# Designing an antibody Fv against a Nocardia SmtB homolog

The target is a homolog of the transcriptional repressor SmtB from Nocardia: MGEPQSTKGSPVQRGQLALRGVDIRAWARRFDLLSDPGRLEILLCLHRCPGITVGELAAATGRTENSISQALRVLRHENFITSTRMGRAVANHLDDPIIHEVLHNIGATHD

The starting Fv, its heavy chain (HC) and light chain (LC) each numbered sequentially: VH: EVQLVESGGGLVKPGGSLKLSCAASGFTDSNGWVSWVRQSPEKRLEWVATIRSGSDSTYYPDSVKGRFTISRDNAKNTLYLQMSSLRSDDTAIYYCTRDKYHPTAMKYWGQGTILTVSS VL: DIVVTQSPKFMSTSAGDRVSITCKARQDIENTLNWYQQKPGQSPKLLIYRASKRNTGVPDRFTGSGSGTDFTLTISSVQSEDVADYFCQQRDAAPFTFGAGTKLELK

Co-folded model of the target and the binder:
């Protein structure tokens, strides 16, 4: 007969279990992309105002349209956002549910 | 419980007008992208209008531009589609659609209201 | 307008079979392709968004794949409740066009 067993492992085993539950490389990539203040400002604006245009983002952030366009290109390439053409306007939307929840955790709210 | 309910469909003669309504409930965010999509008797789906959250911006395909007007009443949480100069090829089931987080996908659909345009 | 061409128009199959429905966009739309299911007498229901993401509550047997111009909806083991019309839709640019549909029936 075995002795009663603890449901807790050693500190090493518990650490190993923690690592198995998280995609470390994917999260490191997400945090790297979020570390840029310009990209973070854009994401917060997209969270609050889905469909916001480049010109509107520039006005809201005080950044140039060229800087906004370049930041959007990075975010789109990494699948954080999706862009939809609506006539002459380009509407930008958050497209990553994980990033959406991260923004909530730092205090972002919907309208 | 999220719910969209269309109403206001009926029989109209060519050249006539009709206003459809879509009542929304159960949404925690009254802002968002809301659209009308129609389905012909042949089952063809066609997007016909979108209104952008928090603005007067509206969007239409050429097939209905100038004849259809989308609007909303935020106090009543209701979406409208005003249709004029109706033609027989406007005969369809009209659905309202909405998405909570992804305005590029139509996650929520109403049950539809039927418009018949005939002599 | 970005035309999307869906095939086949009709499909008759047996329960448990694997089936595929294709949607071809006239131009590169990246991953902005959605799939909808419409059962008889019901409204369309979102199955797949952004080419490959299953909507909440959609069974694992439904898989979306592809990017650019060529997209596929696969049902790995057809069930009787999968009898429906299936539609693709592009969301790259307005007007947001739908495919003509595929009717799936069981033998």
């Amino acid at each position: 007969m075995g002795e009663p067993q603890s449901t807790k492992g050693s500190p090493v085993q518990r650490g190993q279990l923690a690592l198995r539950g998280v995609d470390i490389r994917a999260w490191a990539r997400r945090f790297d992309l979020l570390s840029d203040p310009g990209r973070l400002e854009i994401l917060l604006c997209l969270h609050r105002c889905p469909g916001i245009t480049v010109g509107e983002l520039a006005a809201a952030t005080g950044r140039t349209e060229n800087s906004i366009s370049q930041a959007l290109r990075v975010l789109r390439h990494e699948n954080f956002i999706t862009s939809t053409r609506m006539g002459r306007a380009v509407a930008n939307h958050l497209d990553d549910p994980i990033i959406h929840e991260v923004l909530h955790n730092i205090g972002a709210t919907h309208d | 419980e999220v719910q969209l309910v269309e109403s206001g469909g009926g029989l109209v003669k060519p050249g006539g007008s009709l206003k459809l309504s879509c009542a929304a409930s159960g949404f925690t965010d009254s802002n968002g992208w809301v659209s009308w999509v129609r389905q012909s008797p042949e089952k063809r789906l066609e997007w016909v209008a979108t209104i952008r959250s928090g603005s007067d911006s509206t969007y239409y395909p050429d097939s209905v531009k100038g004849r259809f007007t989308i609007s909303r009443d935020n106090a009543k949480n209701t979406l409208y589609l005003q249709m004029s100069s109706l033609r027989s090829d406007d005969t369809a089931i009209y659905y309202c659609t909405r998405d909570k987080y992804h305005p590029t996908a139509m996650k929520y659909w109403g049950q539809g209201t039927i418009l018949t345009v005939s002599s | 307008d970005i035309v999307v061409t869906q095939s086949p128009k009709f499909m008759s199959t047996s329960a448990g079979d694997r089936v595929s429905i294709t949607c071809k966009a006239r131009q590169d739309i990246e991953n902005t392709l959605n799939w909808y299911q419409q059962k008889p007498g019901q409204s369309p229901k979102l199955l797949i968004y952004r080419a490959s993401k299953r909507n909440t509550g959609v069974p694992d047997r439904f898989t979306g794949s592809g990017s650019g111009t060529d997209f596929t909806l696969t049902i790995s083991s057809v069930q009787s409740e999968d009898v429906a019309d299936y539609f693709c839709q592009q969301r790259d640019a307005a007007p947001f066009t739908f495919g003509a549909g595929t009717k799936l029936e069981l033998k």

Every effect described here is judged from a modelled complex, so structures and outcomes alike are computed rather than measured.

## Light-chain edges and heavy-chain loops

The first candidate is LC K53R, in CDR-L2, where the lysine has no steady hold on the target. True or false: this variant is predicted to bind less tightly than the starting design.

Prediction: False; binding is roughly equal. The arginine only grazes target P97, and HC P103 picks up target P50. Trading positive side chains at the edge seems to matter little, so the starting design remains the current lead.

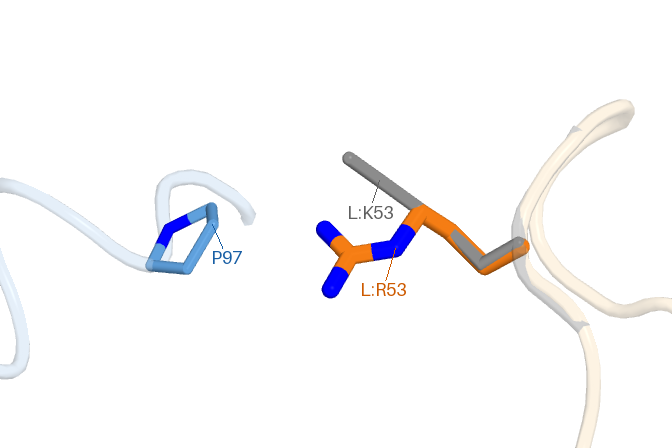
LC K53R near target P97, with the old binder laid onto the new pose, the old side chain gray, the new one orange and target residues blue. These views use one predicted model apiece and draw its polar contacts as dashes; the text goes by what most predictions agree on, which may be fewer bonds.

HC Y59, in CDR-H2, rests against target M86. Any predicted binding penalty from HC Y59R?

Prediction: Yes, a large one. No reliable pose emerges, and the substitution is dropped. Methionine sulfur and carbon pair well with aromatic rings, and a flexible, charged arginine is probably a poor replacement.

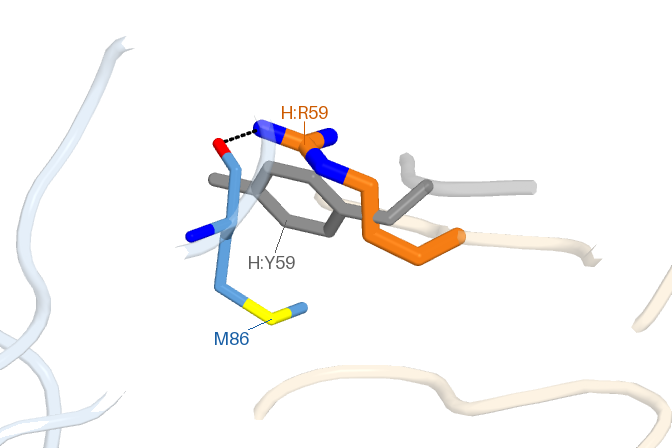
HC Y59R and target M86.

HC P103, in CDR-H3, lies against target H93. Rate HC P103T as positive, negative or null for predicted affinity.

Prediction: Positive, most likely. Threonine itself hardly reaches H93, but its neighbors gain: HC Y101 hydrogen-bonds to target H110, while HC H102 meets target H47 and hydrogen-bonds to target H100. Removing proline's backbone constraint may let the loop settle differently. This becomes the current lead.

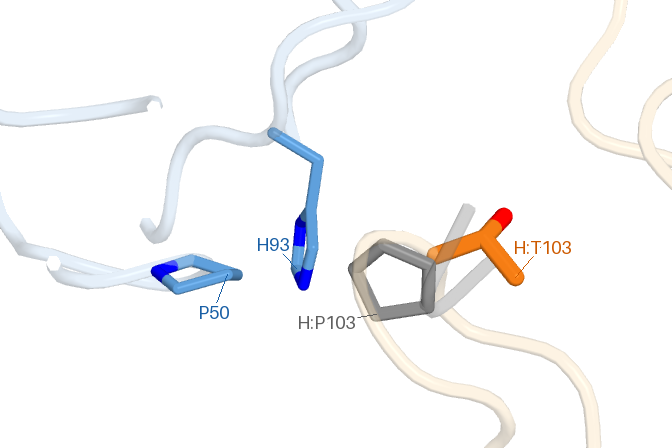
HC P103T with target P50 and H93.

LC E30, in CDR-L1, just brushes target R76. Is modelled binding better after LC E30S, or not?

Prediction: Not better; essentially unchanged. Serine makes no lasting contact, suggesting that the distant pairing of opposite charges contributes little. The lead keeps E30.

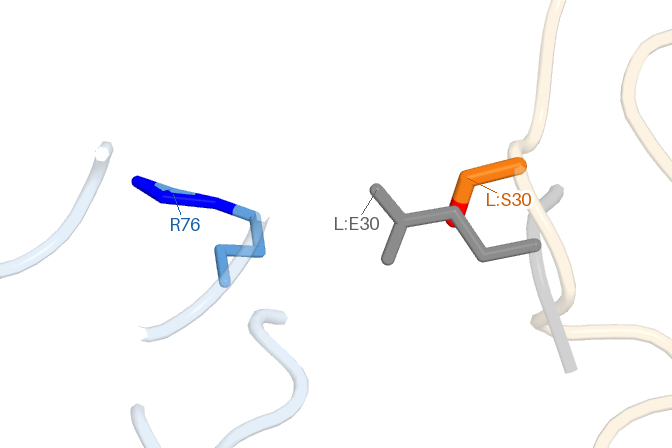
LC E30S and target R76.

Next comes HC Y59F + HC Y101P + LC T32P. HC Y59 covers target M86, HC Y101 lies against and hydrogen-bonds to target H110, and LC T32 skims target T82. What does this set do to the computed strength of the complex?

Prediction: Nothing notable. Phenylalanine still covers M86, neither proline holds a contact, and LC N31 gains a hydrogen bond to target T84. The ring at HC 59 seems to matter more than its hydroxyl, and the H110 contact looks dispensable, though losses and gains could cancel. None of these substitutions is kept.

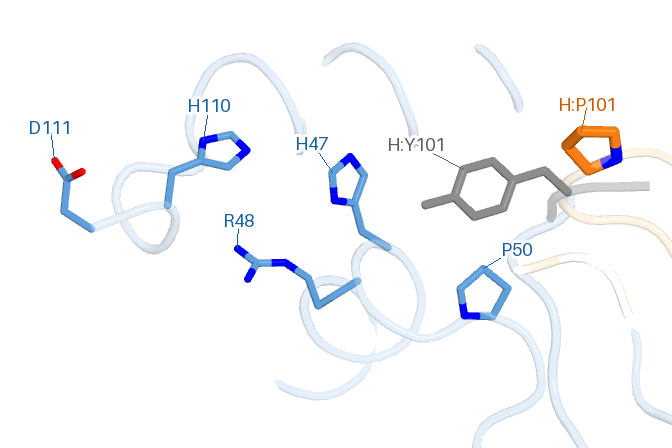
HC Y101P with target H47, R48, P50, H110 and D111.

## CDR-L3, CDR-H3 and the target strands

Consider HC G54D + LC D92I. The CDR-H2 glycine has no regular partner, while the CDR-L3 aspartate holds target R85 through both a salt bridge and a backbone-to-backbone hydrogen bond. Is predicted binding diminished in this variant?

Prediction: No; it is enhanced. LC I92 gives up the salt bridge but keeps the backbone bond, and HC D54 sits just within reach of target C49. Isoleucine favors an extended backbone, which might help it pair with the target strand, but the contacts do not explain the gain or show which substitution earns it. Both enter the current lead.

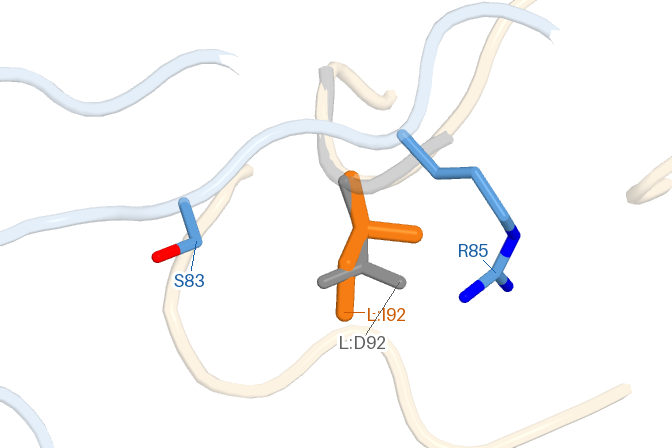
LC D92I with target S83 and R85.

Now take HC H102I + HC T104Q + LC F96R. HC H102 nestles among target H47, P50 and H100, HC T104 meets target H93, and LC F96, in CDR-L3, covers target T84 and M86. True or false: this variant is expected to bind less tightly than the current lead.

Prediction: True, much less tightly. The complex cannot be placed with confidence, and the candidate is discarded. Putting a charge beside M86 is a plausible cause, but so is disturbing either CDR-H3 contact.

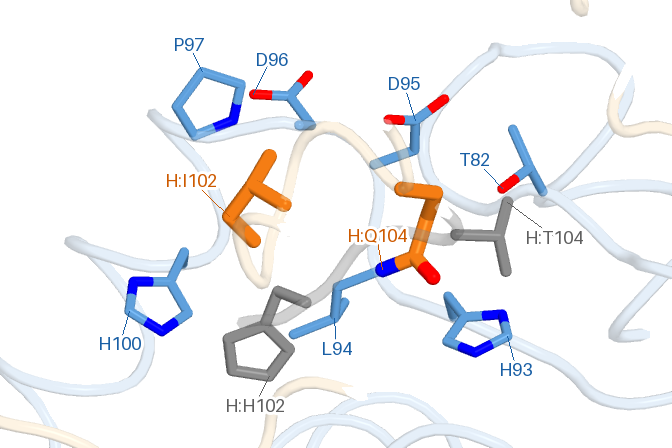
HC H102I + HC T104Q with target T82, H93, L94, D95, D96, P97 and H100.

In HC T103S + LC R50I + LC R91K, the threonine lightly touches target H93, LC R50 lies against target D95 in a salt bridge, and the backbone of LC R91 hydrogen-bonds to target T84. Any predicted binding penalty?

Prediction: None, and no bonus either. HC S103 and LC K91 keep their predecessors' contacts, while HC H102 leaves target P50. LC I50 rests on target T82 and D95, and LC K53 finds the D95 backbone, which may offset the missing salt bridge. The lead stays as it is.

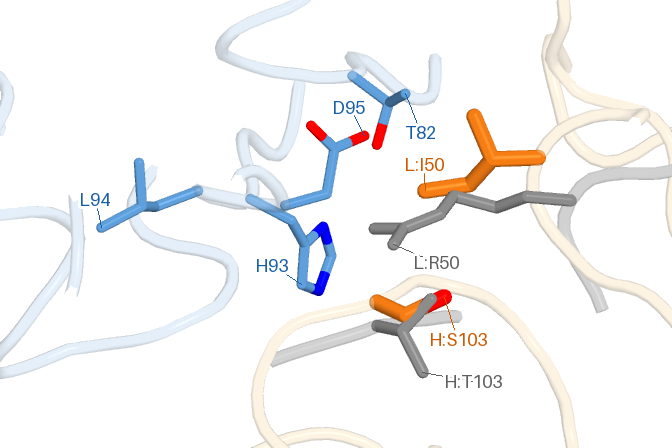
LC R50I + HC T103S with target T82, H93, L94 and D95.

The next candidate is HC D54N + LC A93P + LC F96W. HC D54 grazes target C49, LC A93 leans on target R85, and LC F96 sits over target T84 and M86. Rate the combination as positive, negative or null for computed affinity.

Prediction: Strongly negative, most likely. There is no trustworthy pose to inspect. Proline could distort the stretch of CDR-L3 that pairs with R85, or tryptophan could crowd M86; the effects cannot be separated. Nothing is carried forward.

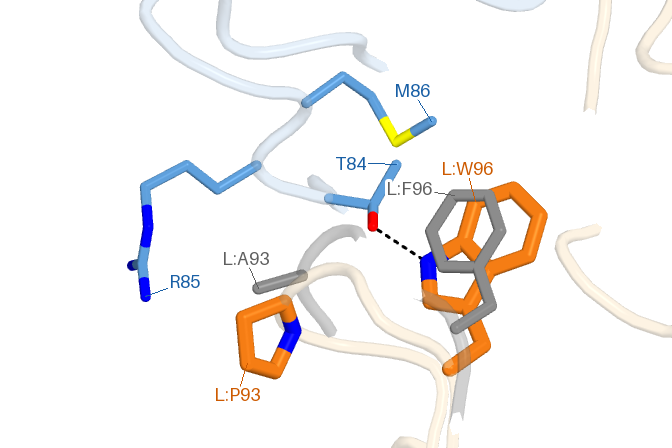
LC F96W + LC A93P with target T84, R85 and M86.

## CDR-H2 and target E56

HC R52 forms a salt bridge with target E56, HC D54 is at the fringe of target C49, and HC T104 touches target H93. Is predicted binding better after HC R52I + HC D54V + HC T104P, or not?

Prediction: Not better; it is worse, and the lead stands. HC V54 settles against C49, HC P104 contacts target T82 and H93, and HC H102 bonds to the target H47 backbone. HC I52, however, only skims target P50 and G51. The added contacts may fail to repay the lost salt bridge.

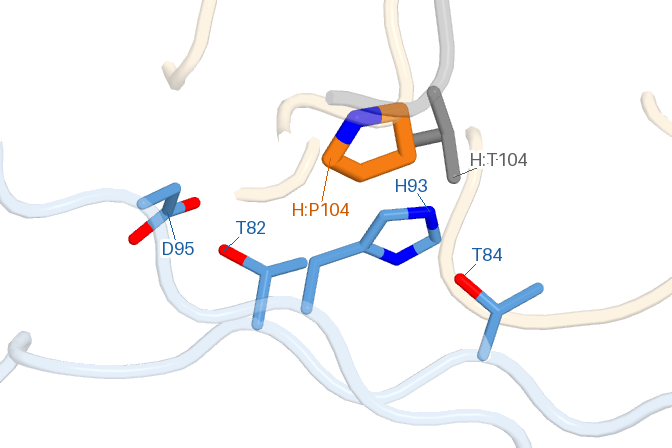
HC T104P with target T82, T84, H93 and D95.

HC N31E + HC R52I changes a CDR-H1 asparagine resting on target P50, along with the arginine paired with target E56. What does this do to the modelled strength of the complex?

Prediction: It weakens it, so neither substitution is kept. HC E31 scarcely reaches P50, HC I52 scarcely reaches target G51, and HC H102 loses P50, although HC Y101 gains target H100. Suspicion again falls on the missing salt bridge, but the glutamate could share the blame.

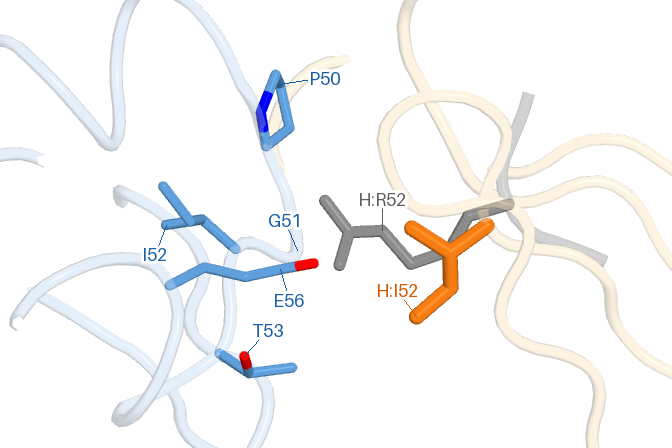
HC R52I with target P50, G51, I52, T53 and E56.

HC R52K alone swaps the partner of target E56 for another positive residue. Is predicted binding diminished in this variant?

Prediction: Yes, diminished. Lysine lies against target G51 without bridging to E56, and a new contact between LC R50 and target N79 does not rescue it. Charge alone appears insufficient: arginine's longer reach and forked tip probably make the bridge possible. Both isoleucine candidates fit that reading, and R52 stays.

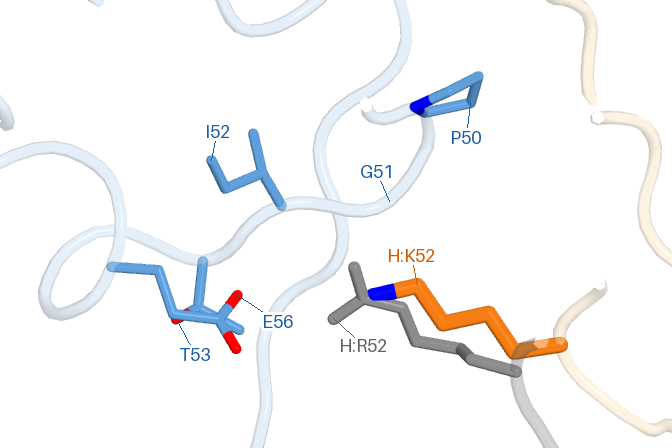
HC R52K with target P50, G51, I52, T53 and E56.

## Around target T84 and P50

Consider HC D29Y + LC T32R + LC R50K. HC D29, in CDR-H1, has no steady partner, LC T32 brushes target T82, and LC R50 forms a salt bridge with target D95. True or false: this variant is predicted to bind less tightly than the current lead.

Prediction: False; it binds more tightly. LC R32 stretches along target T82 and hydrogen-bonds to target T84 and the S83 backbone, while LC K50 preserves the salt bridge and HC Y29 stays unengaged. Elsewhere, HC R52 gains target G51, HC H102 bonds to the target H47 backbone, and LC R91 releases T84. The new arginine's reach is an attractive explanation, though it is not tested alone. All three substitutions join the current lead.

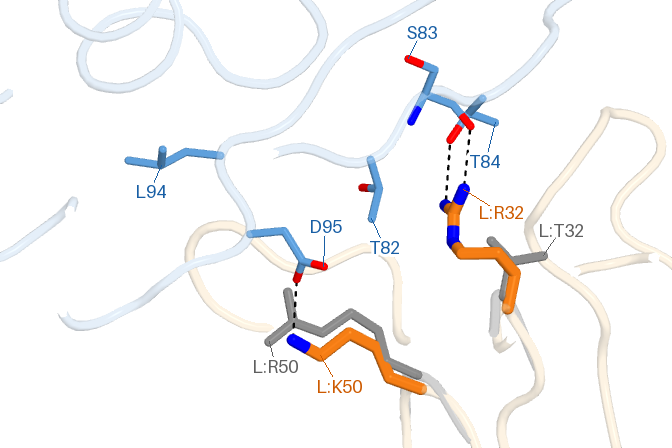
LC R50K + LC T32R with target T82, S83, T84, L94 and D95.

HC T104 still sits against target H93. Any predicted binding penalty from HC T104G?

Prediction: Yes, a penalty. Glycine loses H93, and the surroundings shift: HC N31 releases target R48 and P50, and HC H102 loses its bond to the target H47 backbone. HC W33 and Y101 gain P50, and HC D54 gains target C49, apparently not enough. Threonine probably both fills space and steadies CDR-H3, and it is retained.

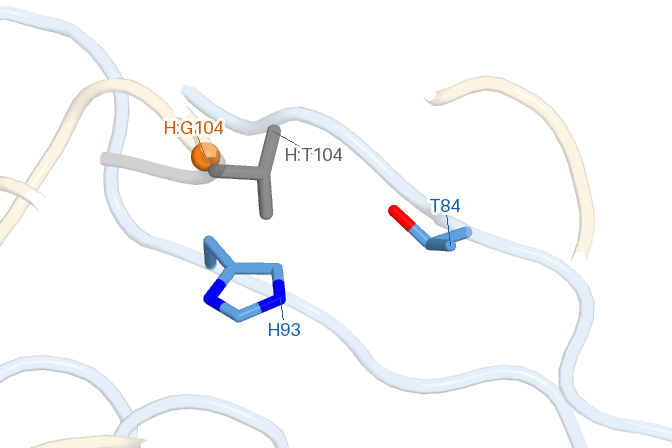
HC T104G with target T84 and H93.

LC R32 engages target T82, S83 and T84, while LC F96 covers target T84 and M86. Rate LC R32M + LC F96Y as positive, negative or null for expected affinity.

Prediction: Strongly negative, most likely, and the pair is rejected. Methionine keeps T82 but loses the hydrogen bonds. Tyrosine keeps the ring contacts and adds bonds to T84 and the target R85 backbone. Other contacts form around T84 and M86, yet HC W33 loses target H93 and HC R52 loses target G51. The hydroxyl may displace the Fv, or the arginine may be missed; either way, new hydrogen bonds do not guarantee improvement.

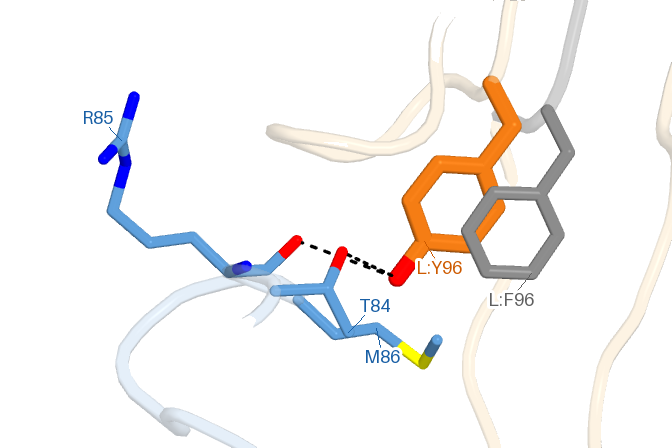
LC F96Y with target T84, R85 and M86.

HC N31 rests on target P50 and hydrogen-bonds to the target R48 backbone. Is computed binding better after HC N31A, or not?

Prediction: Not better; about the same. Alanine keeps P50, while the R48 bond disappears, as does the bond from HC H102 to the target H47 backbone. Those bonds seem to add little, and the lead keeps N31.

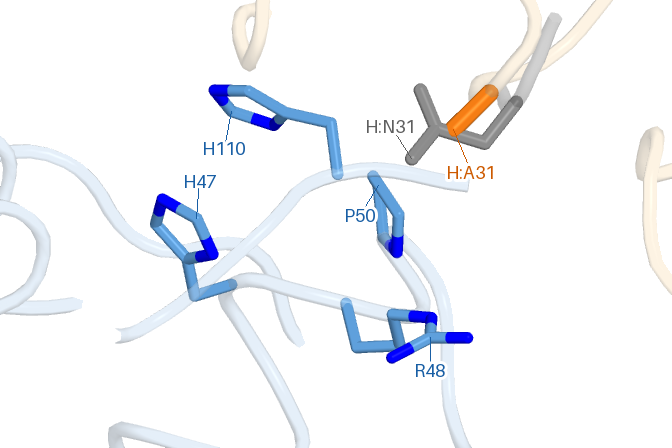
HC N31A with target H47, R48, P50 and H110.

## The interface as a whole

The best design carries HC D29Y + G54D + P103T and LC T32R + R50K + D92I. It is predicted to bind far better than the starting Fv, with moderate confidence in the modelled interface.

Its sequence: VH: EVQLVESGGGLVKPGGSLKLSCAASGFTYSNGWVSWVRQSPEKRLEWVATIRSDSDSTYYPDSVKGRFTISRDNAKNTLYLQMSSLRSDDTAIYYCTRDKYHTTAMKYWGQGTILTVSS VL: DIVVTQSPKFMSTSAGDRVSITCKARQDIENRLNWYQQKPGQSPKLLIYKASKRNTGVPDRFTGSGSGTDFTLTISSVQSEDVADYFCQQRIAAPFTFGAGTKLELK

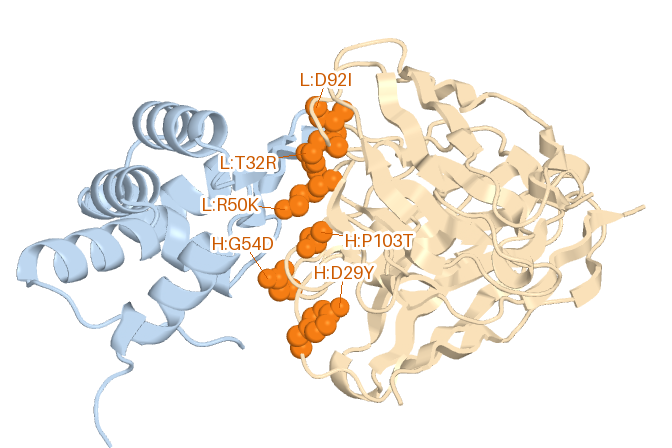
The final complex, with the target pale blue, the binder pale orange and side chains that differ from the start shown as orange spheres.

The predictions favor an aromatic cluster around target M86: HC W33, tyrosine or phenylalanine at HC 59, and phenylalanine at LC 96. W33 is never varied, and every candidate altering F96 fares far worse, though always with other substitutions. Alongside, LC 92 and 94 pair with the backbone of target R85, where a salt bridge appears unnecessary.

Among polar contacts, they favor arginine specifically at HC 52 for target E56, and probably arginine at LC 32 for target T82 through T84. Target D95 is less demanding, accepting arginine or lysine at LC 50, and even isoleucine in one combination. In CDR-H3, the preferred arrangement has histidine at HC 102 against target H47, P50 and H100, a small non-proline residue at HC 103, and threonine at HC 104 against target H93.

The predictions argue against putting charge beside M86, breaking the E56 bridge or stripping the side chain from HC 104, and they suggest caution with proline in CDR-L3. One unresolved feature is HC D54, which ends up near the like charge of target D111.